Substitutions in an antibody Fv designed against Ficolin-2-like

Target, Ficolin-2-like from Eumetazoa: MVYPRDNLGGFLVFCDMDTDGGGWTVFQRRQDGTVDFYRGWADYKTGFPSNLNGEFWLGNDNLYRLAVQKVYRLRVDLEDVEGNTAYAAYDTFAISPESQNYKLHIGTYSGTAGDSLMLHDGKPFSTKDRDNDDRTYSCAQSHKGAWWYTSCHYSNLNGLYHLGTHGSFADGVIWYHWKGHNYSLKRTEMKIRPAP

Starting Fv, numbered sequentially within VH and VL: VH: QVQLLESGAVLARPGTSVKISCKASGFTFTNSWTHWVKQRPGQGLEWIGGNNPESGKTMYDPKFQGRVTITADTSTSTVFMELSSLRSEDTAVYYCARFDPNPILYWGQGTLVTVSS VL: DIQMTQSPSSLSASVGDRVTITCKASQDIIYLDSWYQQKPEKAPKSLIYYTSYLVDGVPSRFSGSGSGTDYTLTISSLQPEDFATYYCLQDSYLPLTFGGGTKVEIK

This is the structural model for those sequences.
Amino acid sequence: MVYPRDNLGGFLVFCDMDTDGGGWTVFQRRQDGTVDFYRGWADYKTGFPSNLNGEFWLGNDNLYRLAVQKVYRLRVDLEDVEGNTAYAAYDTFAISPESQNYKLHIGTYSGTAGDSLMLHDGKPFSTKDRDNDDRTYSCAQSHKGAWWYTSCHYSNLNGLYHLGTHGSFADGVIWYHWKGHNYSLKRTEMKIRPAP
Amino acid sequence: QVQLLESGAVLARPGTSVKISCKASGFTFTNSWTHWVKQRPGQGLEWIGGNNPESGKTMYDPKFQGRVTITADTSTSTVFMELSSLRSEDTAVYYCARFDPNPILYWGQGTLVTVSS
Amino acid sequence: DIQMTQSPSSLSASVGDRVTITCKASQDIIYLDSWYQQKPEKAPKSLIYYTSYLVDGVPSRFSGSGSGTDYTLTISSLQPEDFATYYCLQDSYLPLTFGGGTKVEIK
């Protein structure tokens, strides 16, 4: 349970106390394909599902309330279907409020997965029913997800759970610089921790 | 079964205006721009402009700025292009085009506009 | 604005020939959105999207490839119905820009 300083009440979070010294708040997880991530703006705003022990999205409002408190850093942990792992880390992380469409702000990359999020820096969030991307059609509908799309993406962690190689273009759980546009990851976690 | 149906051919005099319609069916009308493309006889494809019917945003190629107006009617899923101050070099086929979810650009049948004195 | 430079502007080939058409973008695009075929007095017809994916019903002799700024359309064994003009298009950024076209003619 986390209580942001805005006095709007608390909400439950999942904490990762093991990875890289612990203290991470997880806001996204993919692991088994049991949760539908091809959802609209309202669901991404409030978060889904209520159970944080499986797959989930914390909610853009909840994520904003956390990230505005301090300077946070971002870690993205990835696993392919063969059990190989990689990560990406960004030394700052924030999103704008809903009035600015939850625009992504990230800092300097480090890690082993390659930088598949820099393209998305400064971009607003889009869902299948709210198109804020840079193309003249919906990237969210084309790639079956919700993300900070541009034209369209190098990452799509909220995409379809194809689990491994897939023929459909770039609509899986994607981290391009690690496994390309036609490989859907087995496990992802996106997590934030206050910067030192 | 996506389809774009344009209005019929037009014969016009120089200095007048023409308005072309493009009715969409089988598309998700919101979240996709309608583009207008010009092709002079024996020439390549040239983008004129486009319109986002949900936001009302419109963009024009500078060559057509000031002479072209693109509008949309979301209740009928129809986009319009009006070209004013017609000249002989405006004689061309005018296509409307829209993307479908698998970013395949679908084309109308084309509207021939002939400008002659 | 992104300029799409298509080459050659025309070519002559025989039935059965392998044909390659190129497009070069003036800056990096994430992926080329499509290649189009146009026959006289007809609207353009989509062949390829996402650089290398065939539109349903397009014969497998057509293929696309490329990355960054350099993209190609290949016809592995030219057929009589393939004599047409071919265009590339980028729609990563507005304004939409087309290549100048490549007319494929019978030798």

All structures and binding effects here come from computational prediction, not measurement.

Mutant 1. VL Asp91Lys, in CDR-L3, replaces a residue that holds target Arg135 through a salt bridge and a backbone hydrogen bond. The model says this weakens the interface, so the starting design remains the reference, the best design so far. The mutant cannot be placed reliably on the target, probably because it has lost the acidic side chain.

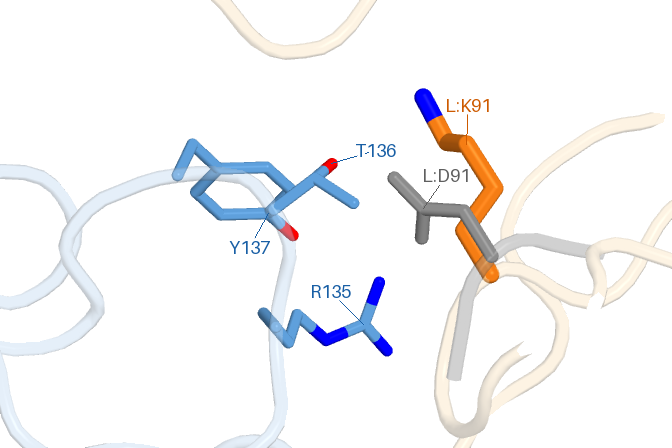
VL Asp91Lys beside target Arg135, Thr136 and Tyr137, with the old side chain gray, the new one orange and the target blue. Only one of the repeated predictions is pictured each time, with dashes for its possible hydrogen bonds; some don't hold up in repeat predictions, and the text doesn't count them.

Mutant 2. VL Asp91Ala puts a small, neutral residue at the same position facing target Arg135. Relative to the reference, it seems to strongly disfavor predicted complex formation. Again the binding geometry is uncertain. Alanine adds no positive charge, so losing the carboxylate is a likelier common cause than repulsion.

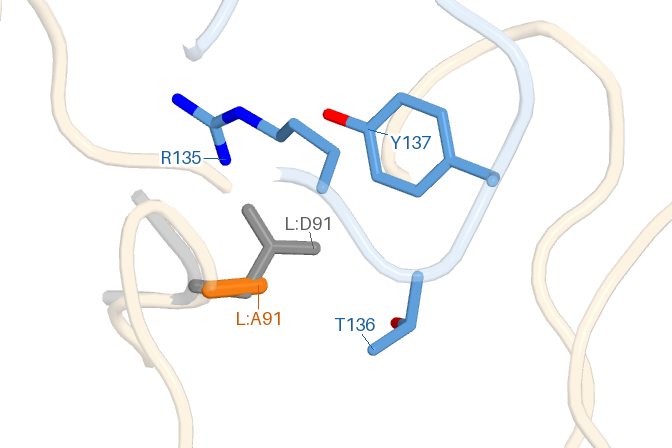
VL Asp91Ala with target Arg135, Thr136 and Tyr137.

Mutant 3. VH Ser32Tyr enlarges a CDR-H1 residue that only grazes target Thr136 and Tyr137. It appears to compromise predicted binding severely. No dependable arrangement emerges, and the serine's faint contacts do not explain the loss. A rigid ring may fit poorly beside VH Trp33, which hydrogen-bonds to target Thr136.

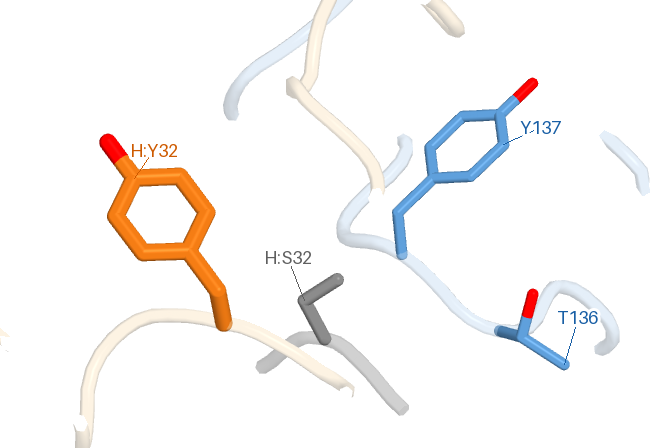
VH Ser32Tyr with target Thr136 and Tyr137.

Mutant 4. VL Tyr31Ser removes a CDR-L1 ring that rests against target Arg135 and Phe169. The modelled Fv may well bind much less avidly, and its placement becomes uncertain. Serine keeps a hydroxyl but presumably cannot replace the broad aromatic surface, which suits both arginine and phenylalanine neighbors.

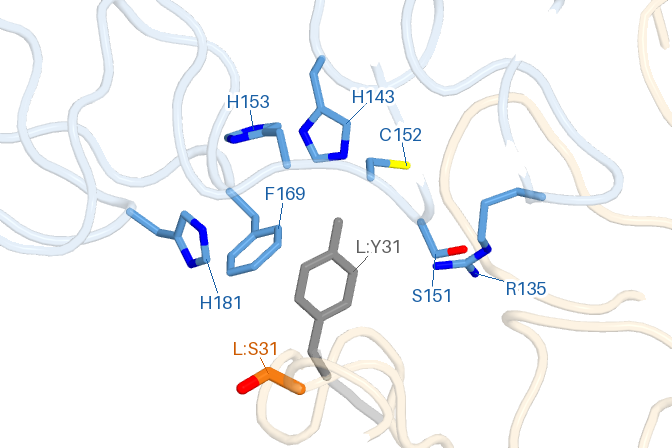
VL Tyr31Ser amid target residues including Arg135, His143 and Phe169.

Mutant 5. VL Asp33Glu lengthens a CDR-L1 acid that pairs with target Arg135, while VL Tyr50Leu replaces a CDR-L2 ring lying against target His143 and Phe169. We'd expect binding to be far weaker than the reference's. The model finds no trustworthy complex. Glutamate may misplace the charge, or leucine may fit the target's rings poorly, but the two effects cannot be separated.

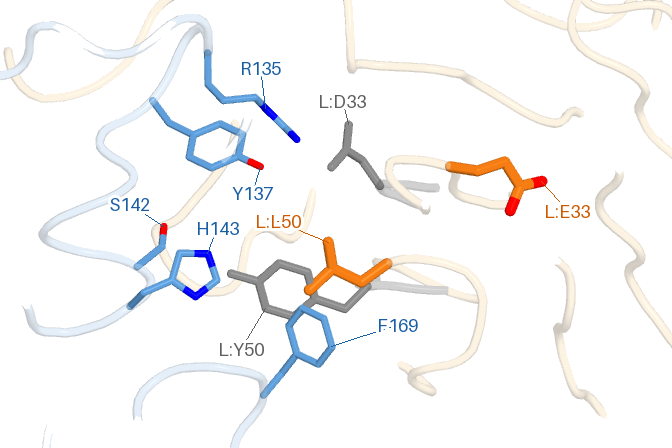
VL Asp33Glu and VL Tyr50Leu near target Arg135, His143 and Phe169.

Mutant 6. VH Ser32Arg changes the serine at the edge of target Thr136 and Tyr137, and VL Tyr50Phe removes the hydroxyl from the ring against target His143 and Phe169. The pair is predicted to leave the association about the same, and is not carried forward. VH Arg32 finds no lasting partner, while VL Phe50 keeps both ring contacts, suggesting the hydroxyl is dispensable. Elsewhere, VH Trp33 and VL Asp91 lose backbone hydrogen bonds and VL Ile29 gains one, so opposing effects could be cancelling.

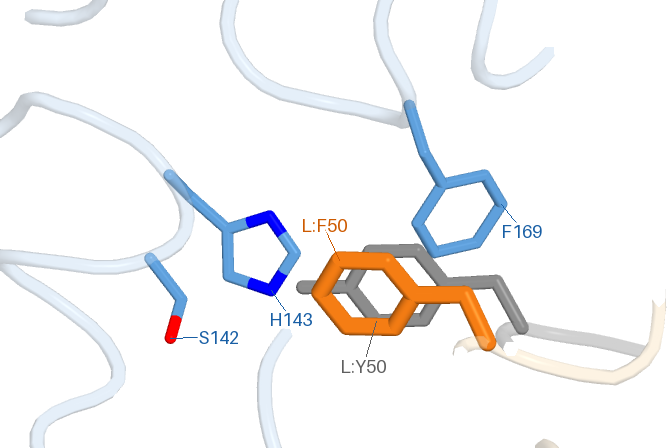
VL Tyr50Phe with target Ser142, His143 and Phe169.

Mutant 7. VH Pro103Ser replaces a CDR-H3 proline that leans on target Tyr137. The model says this greatly strengthens the interface, and the mutant becomes the reference. Serine keeps that contact and adds a hydrogen bond to target Ser142, which proline's side chain cannot make. CDR-L1 also engages further: VL Asp28 meets target Tyr154, VL Ile30 meets target Leu119, and the VL Ile29 backbone bonds to target Arg135. The gain likely combines the new polar contact with better overall seating.

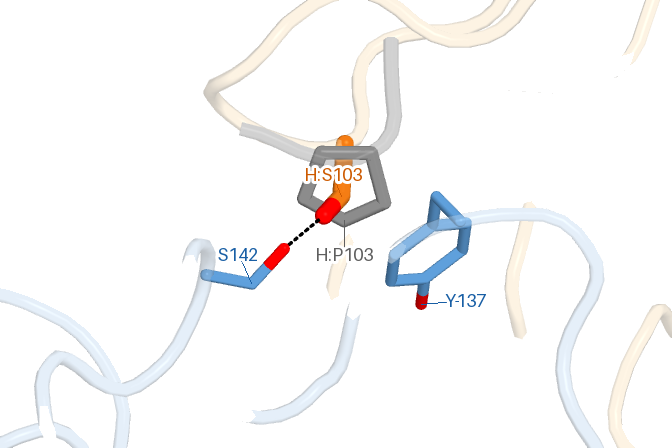
VH Pro103Ser with target Tyr137 and Ser142.

Mutant 8. VH Pro101Ser changes a CDR-H3 residue that now just brushes target Ser142. Alongside it, VL Tyr93Ser removes a CDR-L3 ring that contacts target Asp134 and Ser151 and hydrogen-bonds to target Thr150. Together they seem to favor predicted complex formation, and both enter the reference. The new serines hardly reach the target, VH Ser101 at Ser142 and VL Ser93 at Asp134. VL Asp33 gains a hydrogen bond to target Tyr137, while VL Ser92 loses one to target Arg135. These contacts do not explain the improvement, and neither substitution can be credited alone.

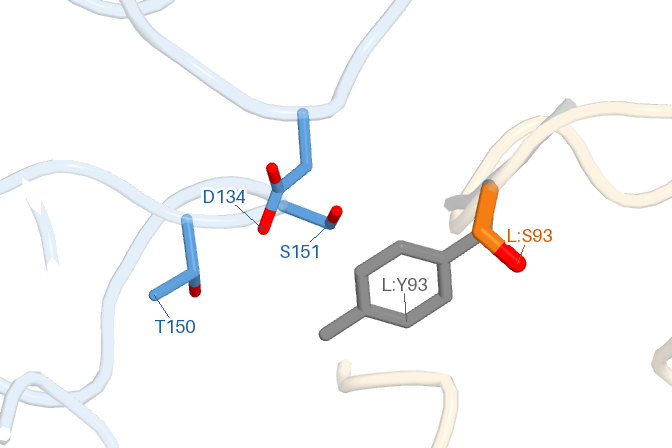
VL Tyr93Ser with target Asp134, Thr150 and Ser151.

Mutant 9. VL Ser92His enlarges a CDR-L3 residue whose backbone hydrogen-bonds to target Ser151. It appears to compromise predicted binding and is set aside. Histidine keeps the bond and also presses against that serine, but a backbone bond to target Arg135 is lost at VL Tyr31 and gained at VL Asp91. The larger side chain may disturb how these loops surround the arginine.

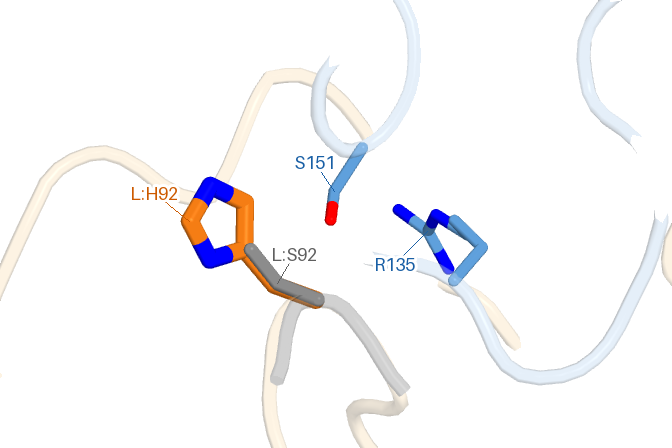
VL Ser92His with target Arg135 and Ser151.

Mutant 10. VH Ser103Asp puts an acid at the position that contacts target Tyr137 and hydrogen-bonds to target Ser142. The modelled Fv may well bind more avidly, and it becomes the reference. Both interactions persist, and VL Ile30 now reaches target His153. A carboxylate may accept a hydrogen bond from the target serine more effectively than a hydroxyl does.

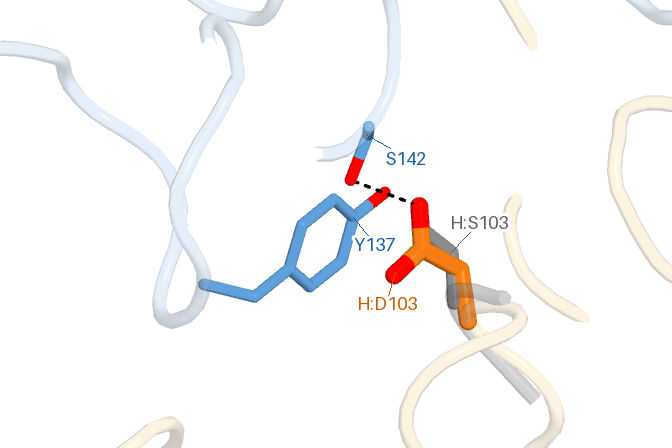
VH Ser103Asp with target Tyr137 and Ser142.

Mutant 11. VL Ser92Pro alters the backbone that bonds to target Ser151. We'd expect binding to be much weaker than the reference's. That bond disappears, and the proline merely skims target Asp134. VL Ile30 loses target Ser151, and VL Ile29 and VL Tyr31 lose hydrogen bonds to target Arg135. New bonds from VL Tyr31 to target His143 and VL Ser93 to target Asp134 apparently do not compensate. Proline lacks a backbone NH and restricts loop shape, and either could be responsible.

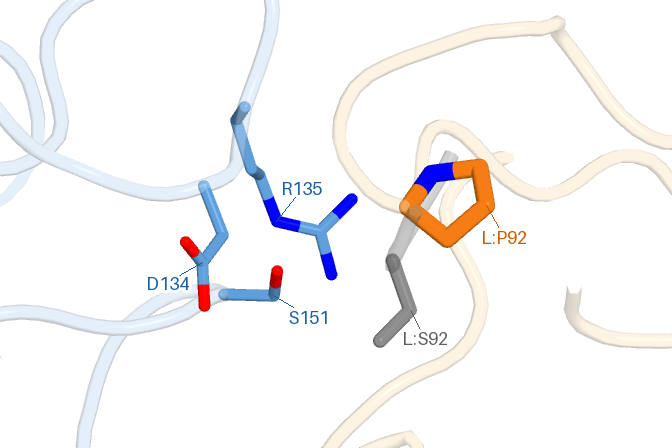
VL Ser92Pro with target Asp134, Arg135 and Ser151.

Mutant 12. VL Asp33Thr changes the CDR-L1 residue salt-bridged to target Arg135, this time alone. It is predicted to weaken the association sharply relative to the reference. The Fv has no well-defined position on the target. Threonine is similar in size but uncharged, which points to the salt bridge as the important feature.

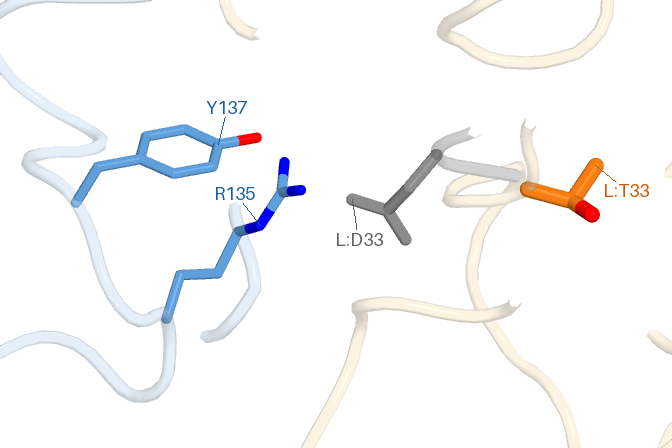
VL Asp33Thr with target Arg135 and Tyr137.

Mutant 13. VL Asp33Tyr offers target Arg135 an aromatic ring in place of that salt bridge. The model says this greatly weakens the interface, again leaving the complex unresolved. Rings can stack with arginine, but this position probably needs a short acid, a reading that also fits the threonine and glutamate mutants.

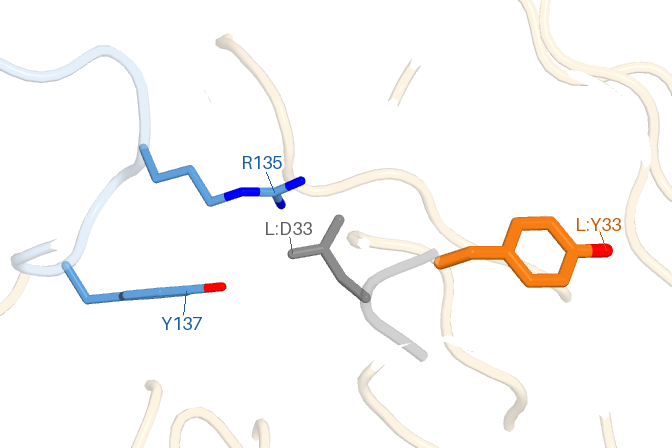
VL Asp33Tyr laid onto the earlier design's pose, with target Arg135 and Tyr137.

Mutant 14. VH Ser32Gly removes the side chain grazing target Thr136 and Tyr137. VL Tyr31Phe removes the hydroxyl from a residue that now hydrogen-bonds to target Arg135 and Tyr137 and lies against target Arg135 and Phe169. The pair seems to disfavor predicted complex formation, so the reference stands. VL Phe31 keeps the ring contacts and its backbone bond to the arginine but loses the side-chain hydrogen bonds. VH Gly32 brushes only target Thr136, and VL Tyr50 loses target His143. The missing hydroxyl is a plausible cause, though the glycine may contribute.

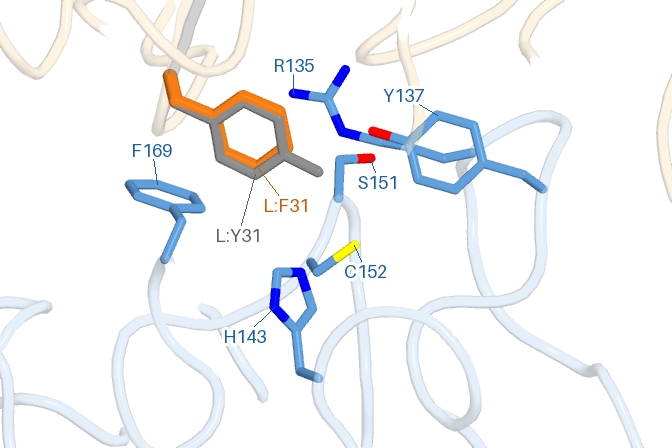
VL Tyr31Phe amid target residues including Arg135, Tyr137 and Phe169.

The best design overall is mutant 10, which carries VH Pro101Ser, VH Pro103Asp and VL Tyr93Ser. Its interface is modelled with confidence, and it is predicted to bind far better than the starting Fv.

Final sequence: VH: QVQLLESGAVLARPGTSVKISCKASGFTFTNSWTHWVKQRPGQGLEWIGGNNPESGKTMYDPKFQGRVTITADTSTSTVFMELSSLRSEDTAVYYCARFDSNDILYWGQGTLVTVSS VL: DIQMTQSPSSLSASVGDRVTITCKASQDIIYLDSWYQQKPEKAPKSLIYYTSYLVDGVPSRFSGSGSGTDYTLTISSLQPEDFATYYCLQDSSLPLTFGGGTKVEIK

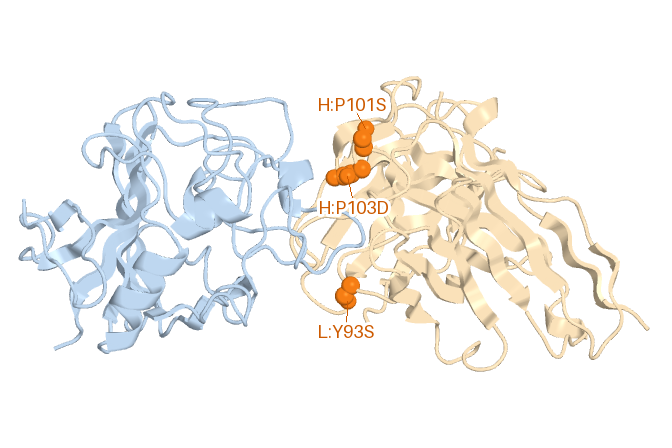
The final complex, with the target pale blue, the Fv pale orange and the side chains that differ from the start as orange spheres.

The predictions favor a binder organized around the target's Arg135–Tyr137 loop. VL Asp33 supplies a short acid for the arginine, and VL Tyr31 supplies a ring and probably a useful hydroxyl. VL Asp91 should also stay, although in the final model its side chain bonds to target Thr136 instead of forming a salt bridge. VH Trp33, VH His35 and VL Leu94 surround that threonine, and VH Phe99 meets target Tyr137, though none was varied.

Around this core, the predictions favor a small polar residue at VH 103, preferably aspartate, for target Ser142, and serine at VL 92, whose backbone bonds to target Ser151. An aromatic ring at VL 50 seems to suit target His143 and Phe169. The untested VL Asp28, VL Ile30 and VL Tyr53 extend the interface toward target Tyr154, Leu119 and Asn182. Serines at VH 101 and VL 93 are favored as a pair. The changes to avoid are removing either VL Asp33 or VL Asp91, stripping the ring from VL 31, and placing histidine or proline at VL 92 or tyrosine at VH 32.